# Mutating a minibinder against a DUF1854 protein

The target was a DUF1854 domain-containing protein from Thermoprotei, possibly a single domain of it. Its binding site spanned an N-terminal helix, a loop rich in proline and phenylalanine, and strands carrying aromatic and charged side chains.

Target sequence: MSLQEFIKKLNLVDPKKVQIIYDEKRNALKILVDGVKYYNIVPRKPFPFSRPYFIIFADKEGAEVCAVKDYRELDKDSREALEKMLSRIYFIPLIKKIKKIVYRAGEYVWLVETDRGEREFVARGRKSIQYFPGGRIIIFDKYDNVYELRLDKLDKKSMEYLALIL

Starting binder, 70 residues: MKKYRLAIYYAVKDEDEDEYTFGTIVEDVEFSSYNRFLAYADSKAEKLMDEYKSKGKEVFVSVKPYDEVN

The two are predicted to dock like this:
């Protein structure tokens, strides 16, 4: 792979120059980048846990078209379209509050409030927890469903529950 | 356990130089789930980037976590 081919694969574009429409029937995006239209585009998160706002746009054969460093800088309609498709690809509820953690038969039962509603799940201890930069924690439940929490955004009671496990 | 393939493509240079060094890491790994594999791939790529940045180098990384391998 040449340097130019590698750099072109990472074609970082200004999010403000990108317009996105979600084509629900095709489960794909239509994007307009600097006056050029692309169809049947699929968004991908190369860093879904450490850099969740970094998006690569590729065709269905995997050829990368462009990337945005932070999709939160897209215009409102484009961001909503992108987020709708991303939510069907990546399901990672963000824990806002830990209501309860109880230890039962070698397992921990969590009751949490998330951005996707209240959830109850079972986790098996320290191997269920993975740390990422910026105070991000990923929790795997018993079936390897994933939940995210941010240490700097938890209330005192939530931190007290979490500390008993760590 | 499920088998997965991870490819990480990267380009690295000193900030005061024009020449890039290219690298590829390809791994066949086993994890209980795709989500466990994604977390591994994310963490590995992030550590690679941090290692080069701590040495004062520019680094570009492209990560390709493949679907499950039979």
């Amino acid at each position: 792979m040449s340097l130019q081919e590698f750099i072109k694969k990472l074609n970082l574009v200004d999010p403000k120059k990108v317009q996105i429409i979600y084509d629900e029937k095709r489960n794909a995006l239509k994007i307009l980048v600097d006056g050029v239209k692309y169809y049947n585009i699929v968004p991908r998160k190369p860093f879904p846990f450490s850099r969740p706002y970094f998006i690569i746009f590729a065709d269905k054969e995997g050829a990368e078209v462009c990337a945005v460093k932070d999709y939160r800088e897209l215009d409102k309609d484009s961001r909503e379209a992108l987020e709708k498709m991303l939510s069907r690809i990546y399901f990672i509820p963000l824990i806002k509050k830990i209501k309860k953690i109880v230890y039962r038969a070698g397992e921990y039962v969590w009751l949490v409030e998330t951005d996707r509603g209240e959830r109850e799940f079972v986790a098996r201890g320290r191997k269920s927890i993975q740390y990422f930069p910026g105070g991000r924690i990923i929790i795997f439940d018993k079936y390897d469903n994933v939940y995210e929490l941010r240490l700097d955004k938890l209330d005192k009671k939530s931190m007290e529950y979490l500390a008993l496990i760590l | 356990m499920k088998k997965y393939r991870l490819a990480i493509y990267y380009a690295v240079k000193d900030e005061d130089e024009d020449e890039y060094t290219f690298g590829t890491i390809v791994e066949d790994v086993e994890f209980s789930s795709y989500n466990r594999f994604l977390a591994y791939a994310d963490s590995k790529a992030e550590k690679l980037m941090d290692e080069y940045k701590s040495k004062g180098k520019e680094v570009f990384v492209s990560v390709k976590p493949y679907d499950e391998v039979n």

The binder's helix lay against the target's F47–R51 loop and its F132, F140 and D144, while the binder's strands met the target's N-terminal helix around F6. Nothing was measured in a lab: all structures and effects were computed. Each design was made from, and compared with, the best one so far, called the template. Mutations always refer to the binder.

## F22M, R36P and K64S

The short version for F22M, R36P and K64S: binding was predicted to be much weaker. No reliable pose emerged. In the template, strand residue F22 touched the target's S2 and F6, K64 had no steady partner, and helix residue R36 formed a salt bridge with the target's D144. Proline removes that charge and can distort a helix, making R36P a plausible but unisolated cause.

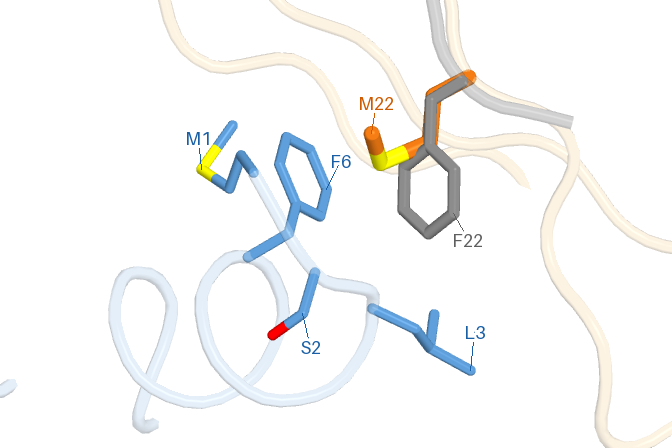
F22M overlaid on the template's pose near target S2, L3 and F6, with the old side chain gray, the new one orange and target residues blue. Dashes in these pictures mark polar contacts in a single prediction; the text goes by what most predictions agree on, which may be fewer bonds.

## D42A

With D42A, predicted affinity fell sharply, and the binder could not be placed with confidence. From the binder's helix, D42 had nestled against target residues F47 to S50, hydrogen bonding to the backbone of F49 and S50 and to the S50 side chain. Alanine has no carboxylate to accept such bonds, so it probably left this loop unanchored.

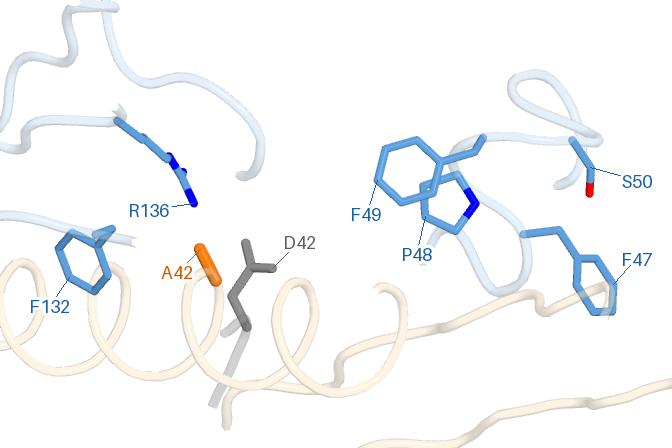
D42A beside target F47, P48, F49 and S50.

## F60L and P65Y

For this binder, F60L with P65Y was predicted to help binding. Both lay in the third strand. L60 kept phenylalanine's contact with the target's F6. P65 had lacked a steady partner, whereas Y65 packed against the target's P46 and hydrogen bonded to its backbone. Tyrosine suits an exposed proline, offering a flat ring and a polar tip, though neither mutation was tested alone. This design became the template.

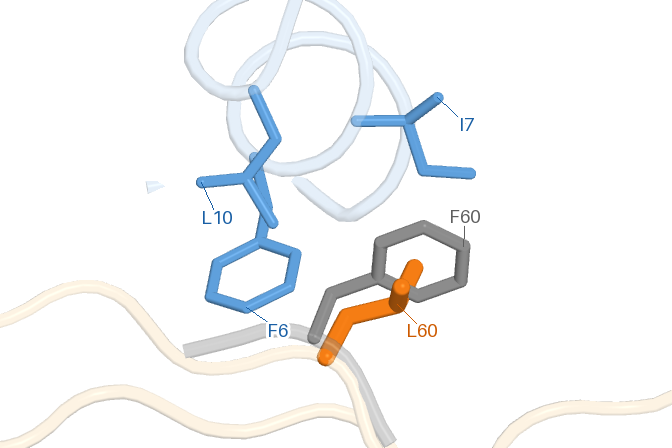
F60L near target F6, I7 and L10.

## A11K, A39F and E46Y

The verdict on A11K, A39F and E46Y was better predicted binding, and all three were carried forward. In the first strand, A11 had touched the target's F6. K11 instead lay against I7 and hydrogen bonded to N11 and the backbone of I7, K8 and L10, where a positive charge could suit the end of the target's helix.

In the binder's helix, F39 kept alanine's contacts with the target's F49 and F140 and also packed against Q130 and F132, filling out an aromatic cluster. Y46 gave up glutamate's salt bridge with the target's R51 but lay against F47, S50 and R51. The pose shifted too, with binder Y9 gaining target L3 and I7, so no single mutation could take the credit.

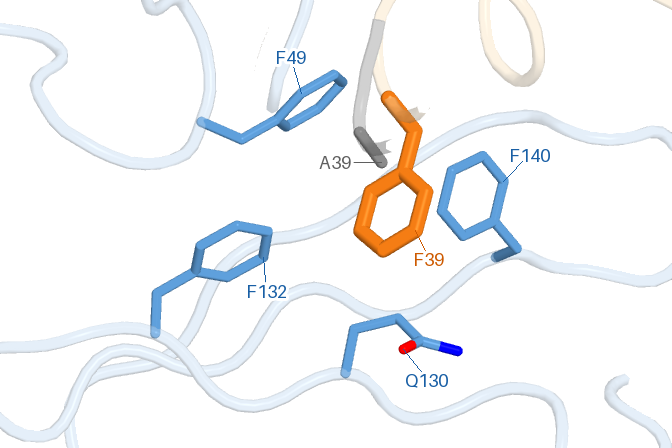
A39F among target F49, Q130, F132 and F140.

## A7E and A45D

Adding A7E and A45D worsened predicted affinity greatly and left no dependable pose. Strand residue A7 had only grazed the target's L3, while helix residue A45 rested on its F47. Both mutations put charge beside hydrophobic groups, where shedding water is costly, and either could have been responsible.

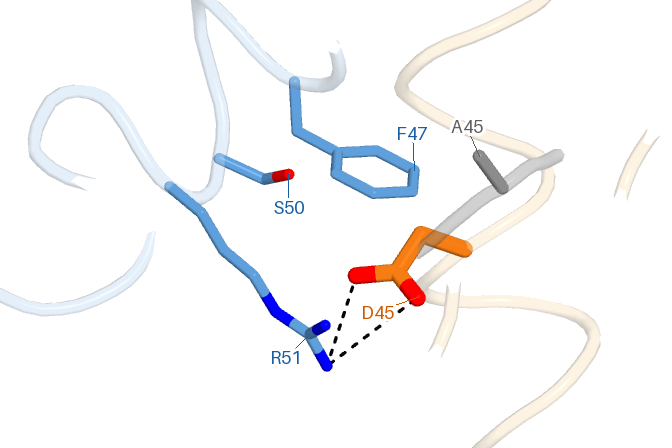
A45D near target F47, S50 and R51.

## V26T

V26T was predicted to be binding-neutral, and the template stayed. Neither valine nor the similarly shaped threonine made steady target contact from this second-strand position.

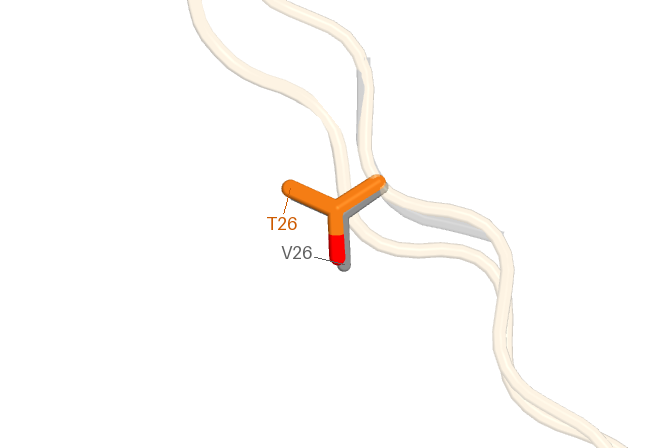
V26T, with no target residue close enough to be drawn.

## K11R, N35F and Y65F

In brief, K11R, N35F and Y65F were predicted to make binding far worse. No trustworthy pose remained. The template had hydrogen bonds from K11 to the end of the target's helix, from N35 to the backbone of target D144, and from Y65 to that of target P46. Phenylalanine side chains cannot hydrogen bond this way, and arginine differs from lysine in reach and shape, but the three effects could not be separated.

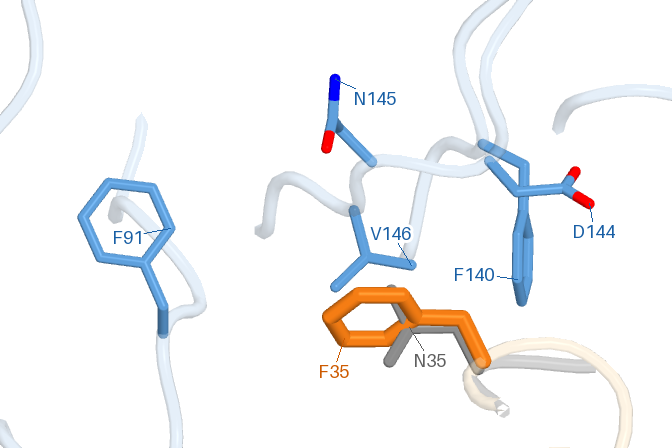
N35F overlaid on the template's pose near target F140, D144, N145 and V146.

## S62D

With S62D, predicted affinity improved. In the third strand, S62 had hydrogen bonded to the target's R44 and E64. D62 formed a salt bridge with R44 and packed against I56, while binder K64 gained a salt bridge with target E64. These charge pairs apparently outweighed D62's closeness to the like-charged E64 and the loss of hydrogen bonds from binder Y9 and K11. This design became the template.

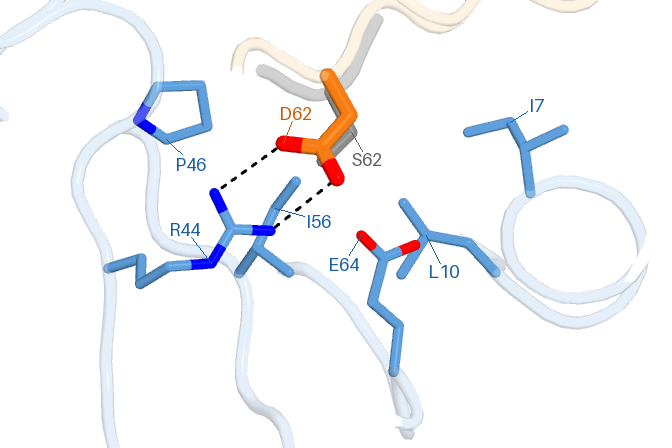
S62D beside target R44, I56 and E64.

## R36A

R36A was predicted to hinder binding severely, and its pose was uncertain. Arginine had rested against the target's F140 and paired its charge with D144. A lone methyl group offers neither that reach nor that charge.

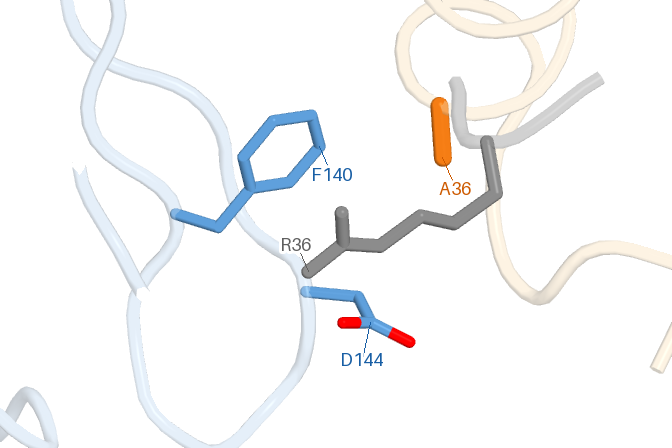
R36A near target F140 and D144.

## V26T on the updated template

The short answer for V26T here was no predicted change. Position 26 still had no steady target partner, and the mutation was not kept.

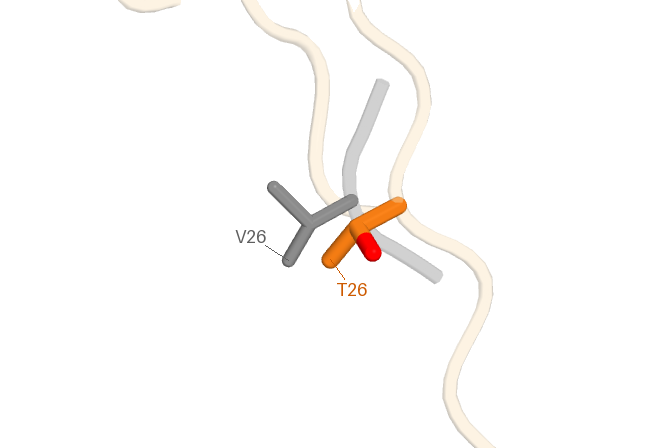
V26T on the updated template, with no target residue near enough to show.

## R36F

Under R36F, modelled affinity dropped steeply and no convincing pose was found. Phenylalanine might pack against the target's F140, but it cannot form a salt bridge with D144. Together with R36A, this suggested that bulk could not replace arginine's flexible, charged side chain.

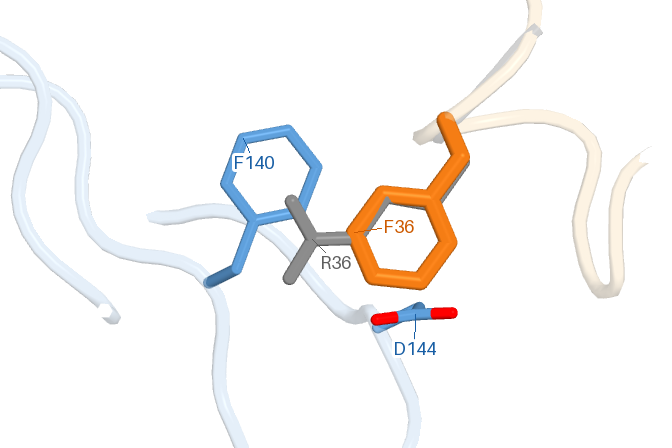
R36F overlaid on the template's pose beside target F140 and D144.

## Y9K and F39N

Y9K with F39N was expected to hurt binding badly, and the binder had no reliable placement. Y9 had covered the target's L3 and I7, and F39 had sat among its F49, F132 and F140. Trading both rings for polar side chains probably weakened two hydrophobic patches at once.

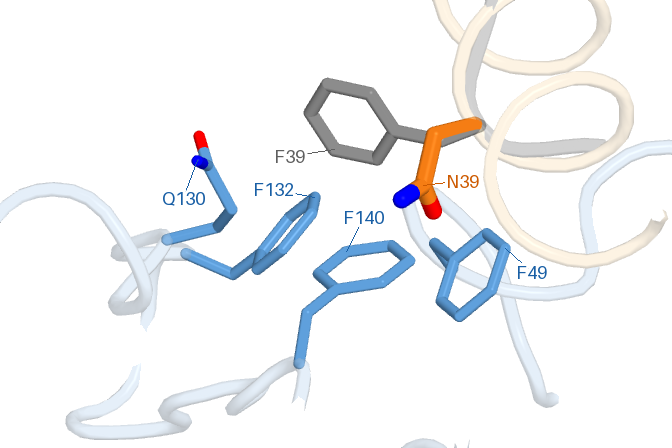
F39N overlaid on the template's pose among target F49, Q130, F132 and F140.

## F22D, S33A and V63A

The upshot of F22D, S33A and V63A was much poorer predicted binding, without a credible pose. In the template, F22 packed against the target's I7 and K8, loop residue S33 hydrogen bonded to its D144, and strand residue V63 touched its P46 and F47. The design added charge at a hydrophobic contact, removed a hydroxyl and trimmed a packing group, and any of these could have mattered.

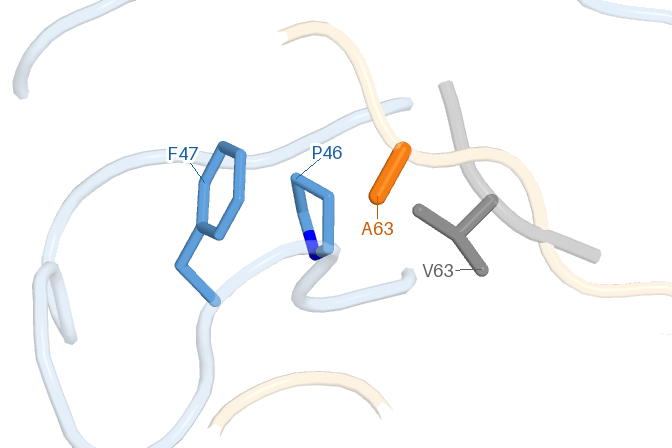
V63A beside target P46 and F47.

## D42G

Predicted affinity worsened markedly with D42G, which gave no dependable pose. Like alanine, glycine could not supply aspartate's hydrogen bonds to the target's F49 and S50, and it may also have loosened the binder's helix.

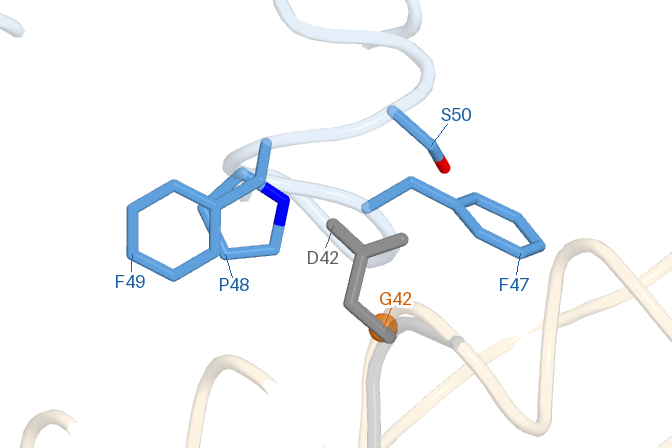
D42G overlaid on the template's pose beside target F47, P48, F49 and S50.

## K11V and R36V

For this binder, K11V with R36V was predicted to hinder binding strongly, leaving the pose unresolved. Short, nonpolar valines could reproduce neither K11's side-chain bonding to the backbone of target I7 and L10 nor R36's salt bridge with target D144. Earlier results suggested that losing R36 could have been enough.

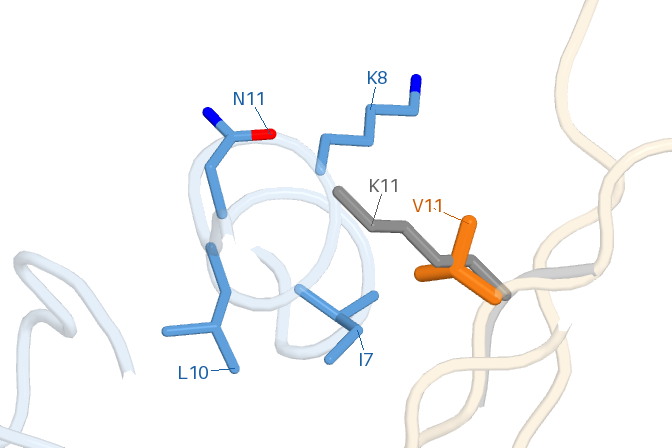
K11V overlaid on the template's pose near target I7, K8, L10 and N11.

## Y9W, D42N and D62M

Put briefly, the design with Y9W, D42N and D62M was expected to bind far worse, and no firm pose emerged. Tryptophan enlarged the ring that had met the target's L3 and I7, and methionine removed the charge paired with its R44. Asparagine kept D42's size but replaced one hydrogen-bond acceptor with a donor, perhaps a poor match for the target loop's backbone. Their separate costs remained unknown.

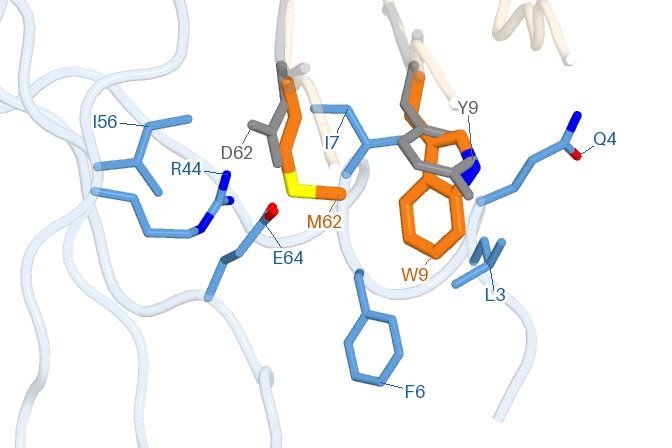
D62M and Y9W overlaid on the template's pose near target L3, I7, R44, I56 and E64.

## Y9I, K11V and R36M

With Y9I, K11V and R36M, computed affinity declined greatly, although a pose was obtained. I9 touched the target's F6 instead of L3 and I7. V11 met L3 and F6 without lysine's hydrogen bonds, and binder F22 lost target I7 and K8. M36 still packed against target F140 and D144 but made no salt bridge. Hydrophobic contact apparently did not make up for the lost polar interactions.

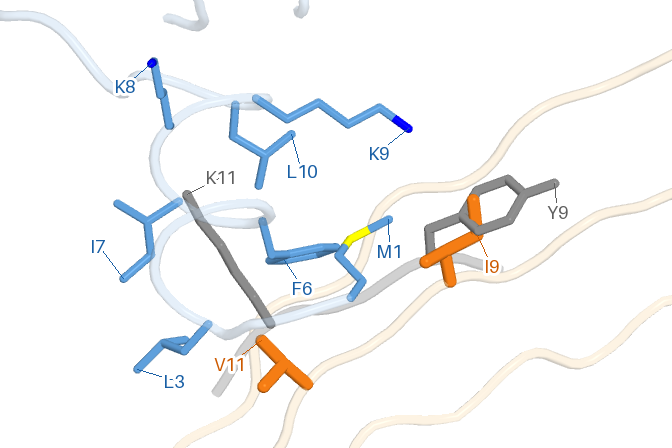
K11V and Y9I near target L3, F6, I7 and L10.

## K64R

K64R was predicted to leave binding about the same and was not kept. Like lysine, arginine formed a salt bridge with the target's E64 while lying against its like-charged R44, so either basic residue seemed to serve.

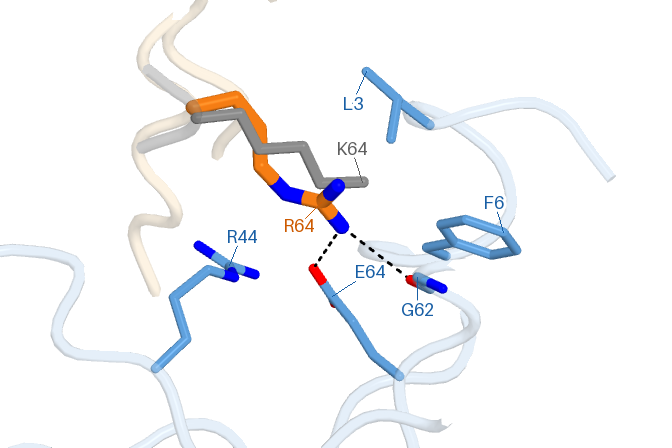
K64R near target R44 and E64.

## Y9K, Y46E and L60F

The short version for Y9K, Y46E and L60F: predicted binding was far weaker. K9 lost tyrosine's contacts with the target's L3 and I7 and found no steady replacement. F60 touched target L10 and L12 but missed F54, which leucine had also reached. E46 kept tyrosine's neighbours and added a hydrogen bond to target S50 and a salt bridge with R51. Binder K64 lost its salt bridge. Reduced hydrophobic packing may have outweighed the new bonds, but no mutation was isolated.

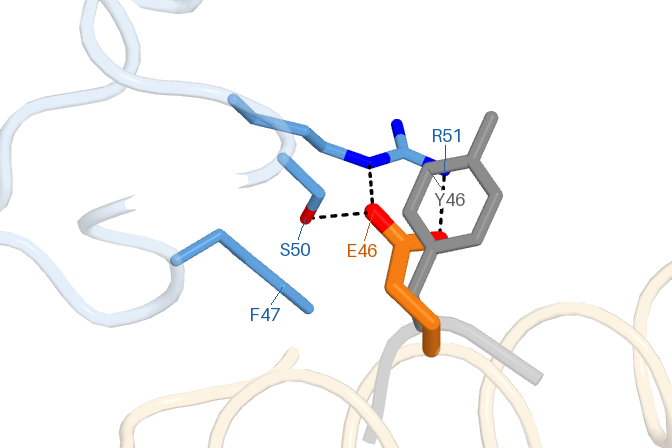
Y46E beside target F47, S50 and R51.

## The best design

The best design carried A11K, A39F, E46Y, F60L, S62D and P65Y. Its modelled interface was confident, and its predicted binding was far better than the starting binder's.

Final sequence: MKKYRLAIYYKVKDEDEDEYTFGTIVEDVEFSSYNRFLFYADSKAYKLMDEYKSKGKEVLVDVKYYDEVN

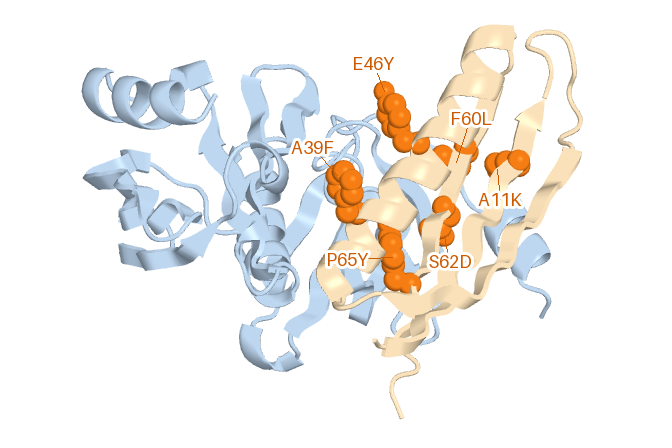
The final complex, with the target pale blue, the binder pale orange and side chains that differ from the start as orange spheres.

## What this target wants

The predictions favored three polar features, each supported by single mutations: binder D42 hydrogen bonding to the target's F49 and S50, R36 pairing with its D144, and D62 pairing with its R44. Binder position 64 accepted lysine or arginine opposite target E64, and position 26 tolerated valine or threonine.

On less direct evidence from combined mutations, they favored aromatic binder residues at 9 against the target's helix, at 39 in its phenylalanine cluster, and at 46 and 65 along its loop. Lysine at 11 and leucine at 60 belonged to the same preferred arrangement, as did the hydrogen bonds from binder S33 and N35 to target D144.

They argued most clearly against shrinking D42 or replacing R36 with an uncharged residue. More tentatively, they disfavored putting charged or polar side chains at the binder's hydrophobic contacts, including positions 9, 22, 39 and 45.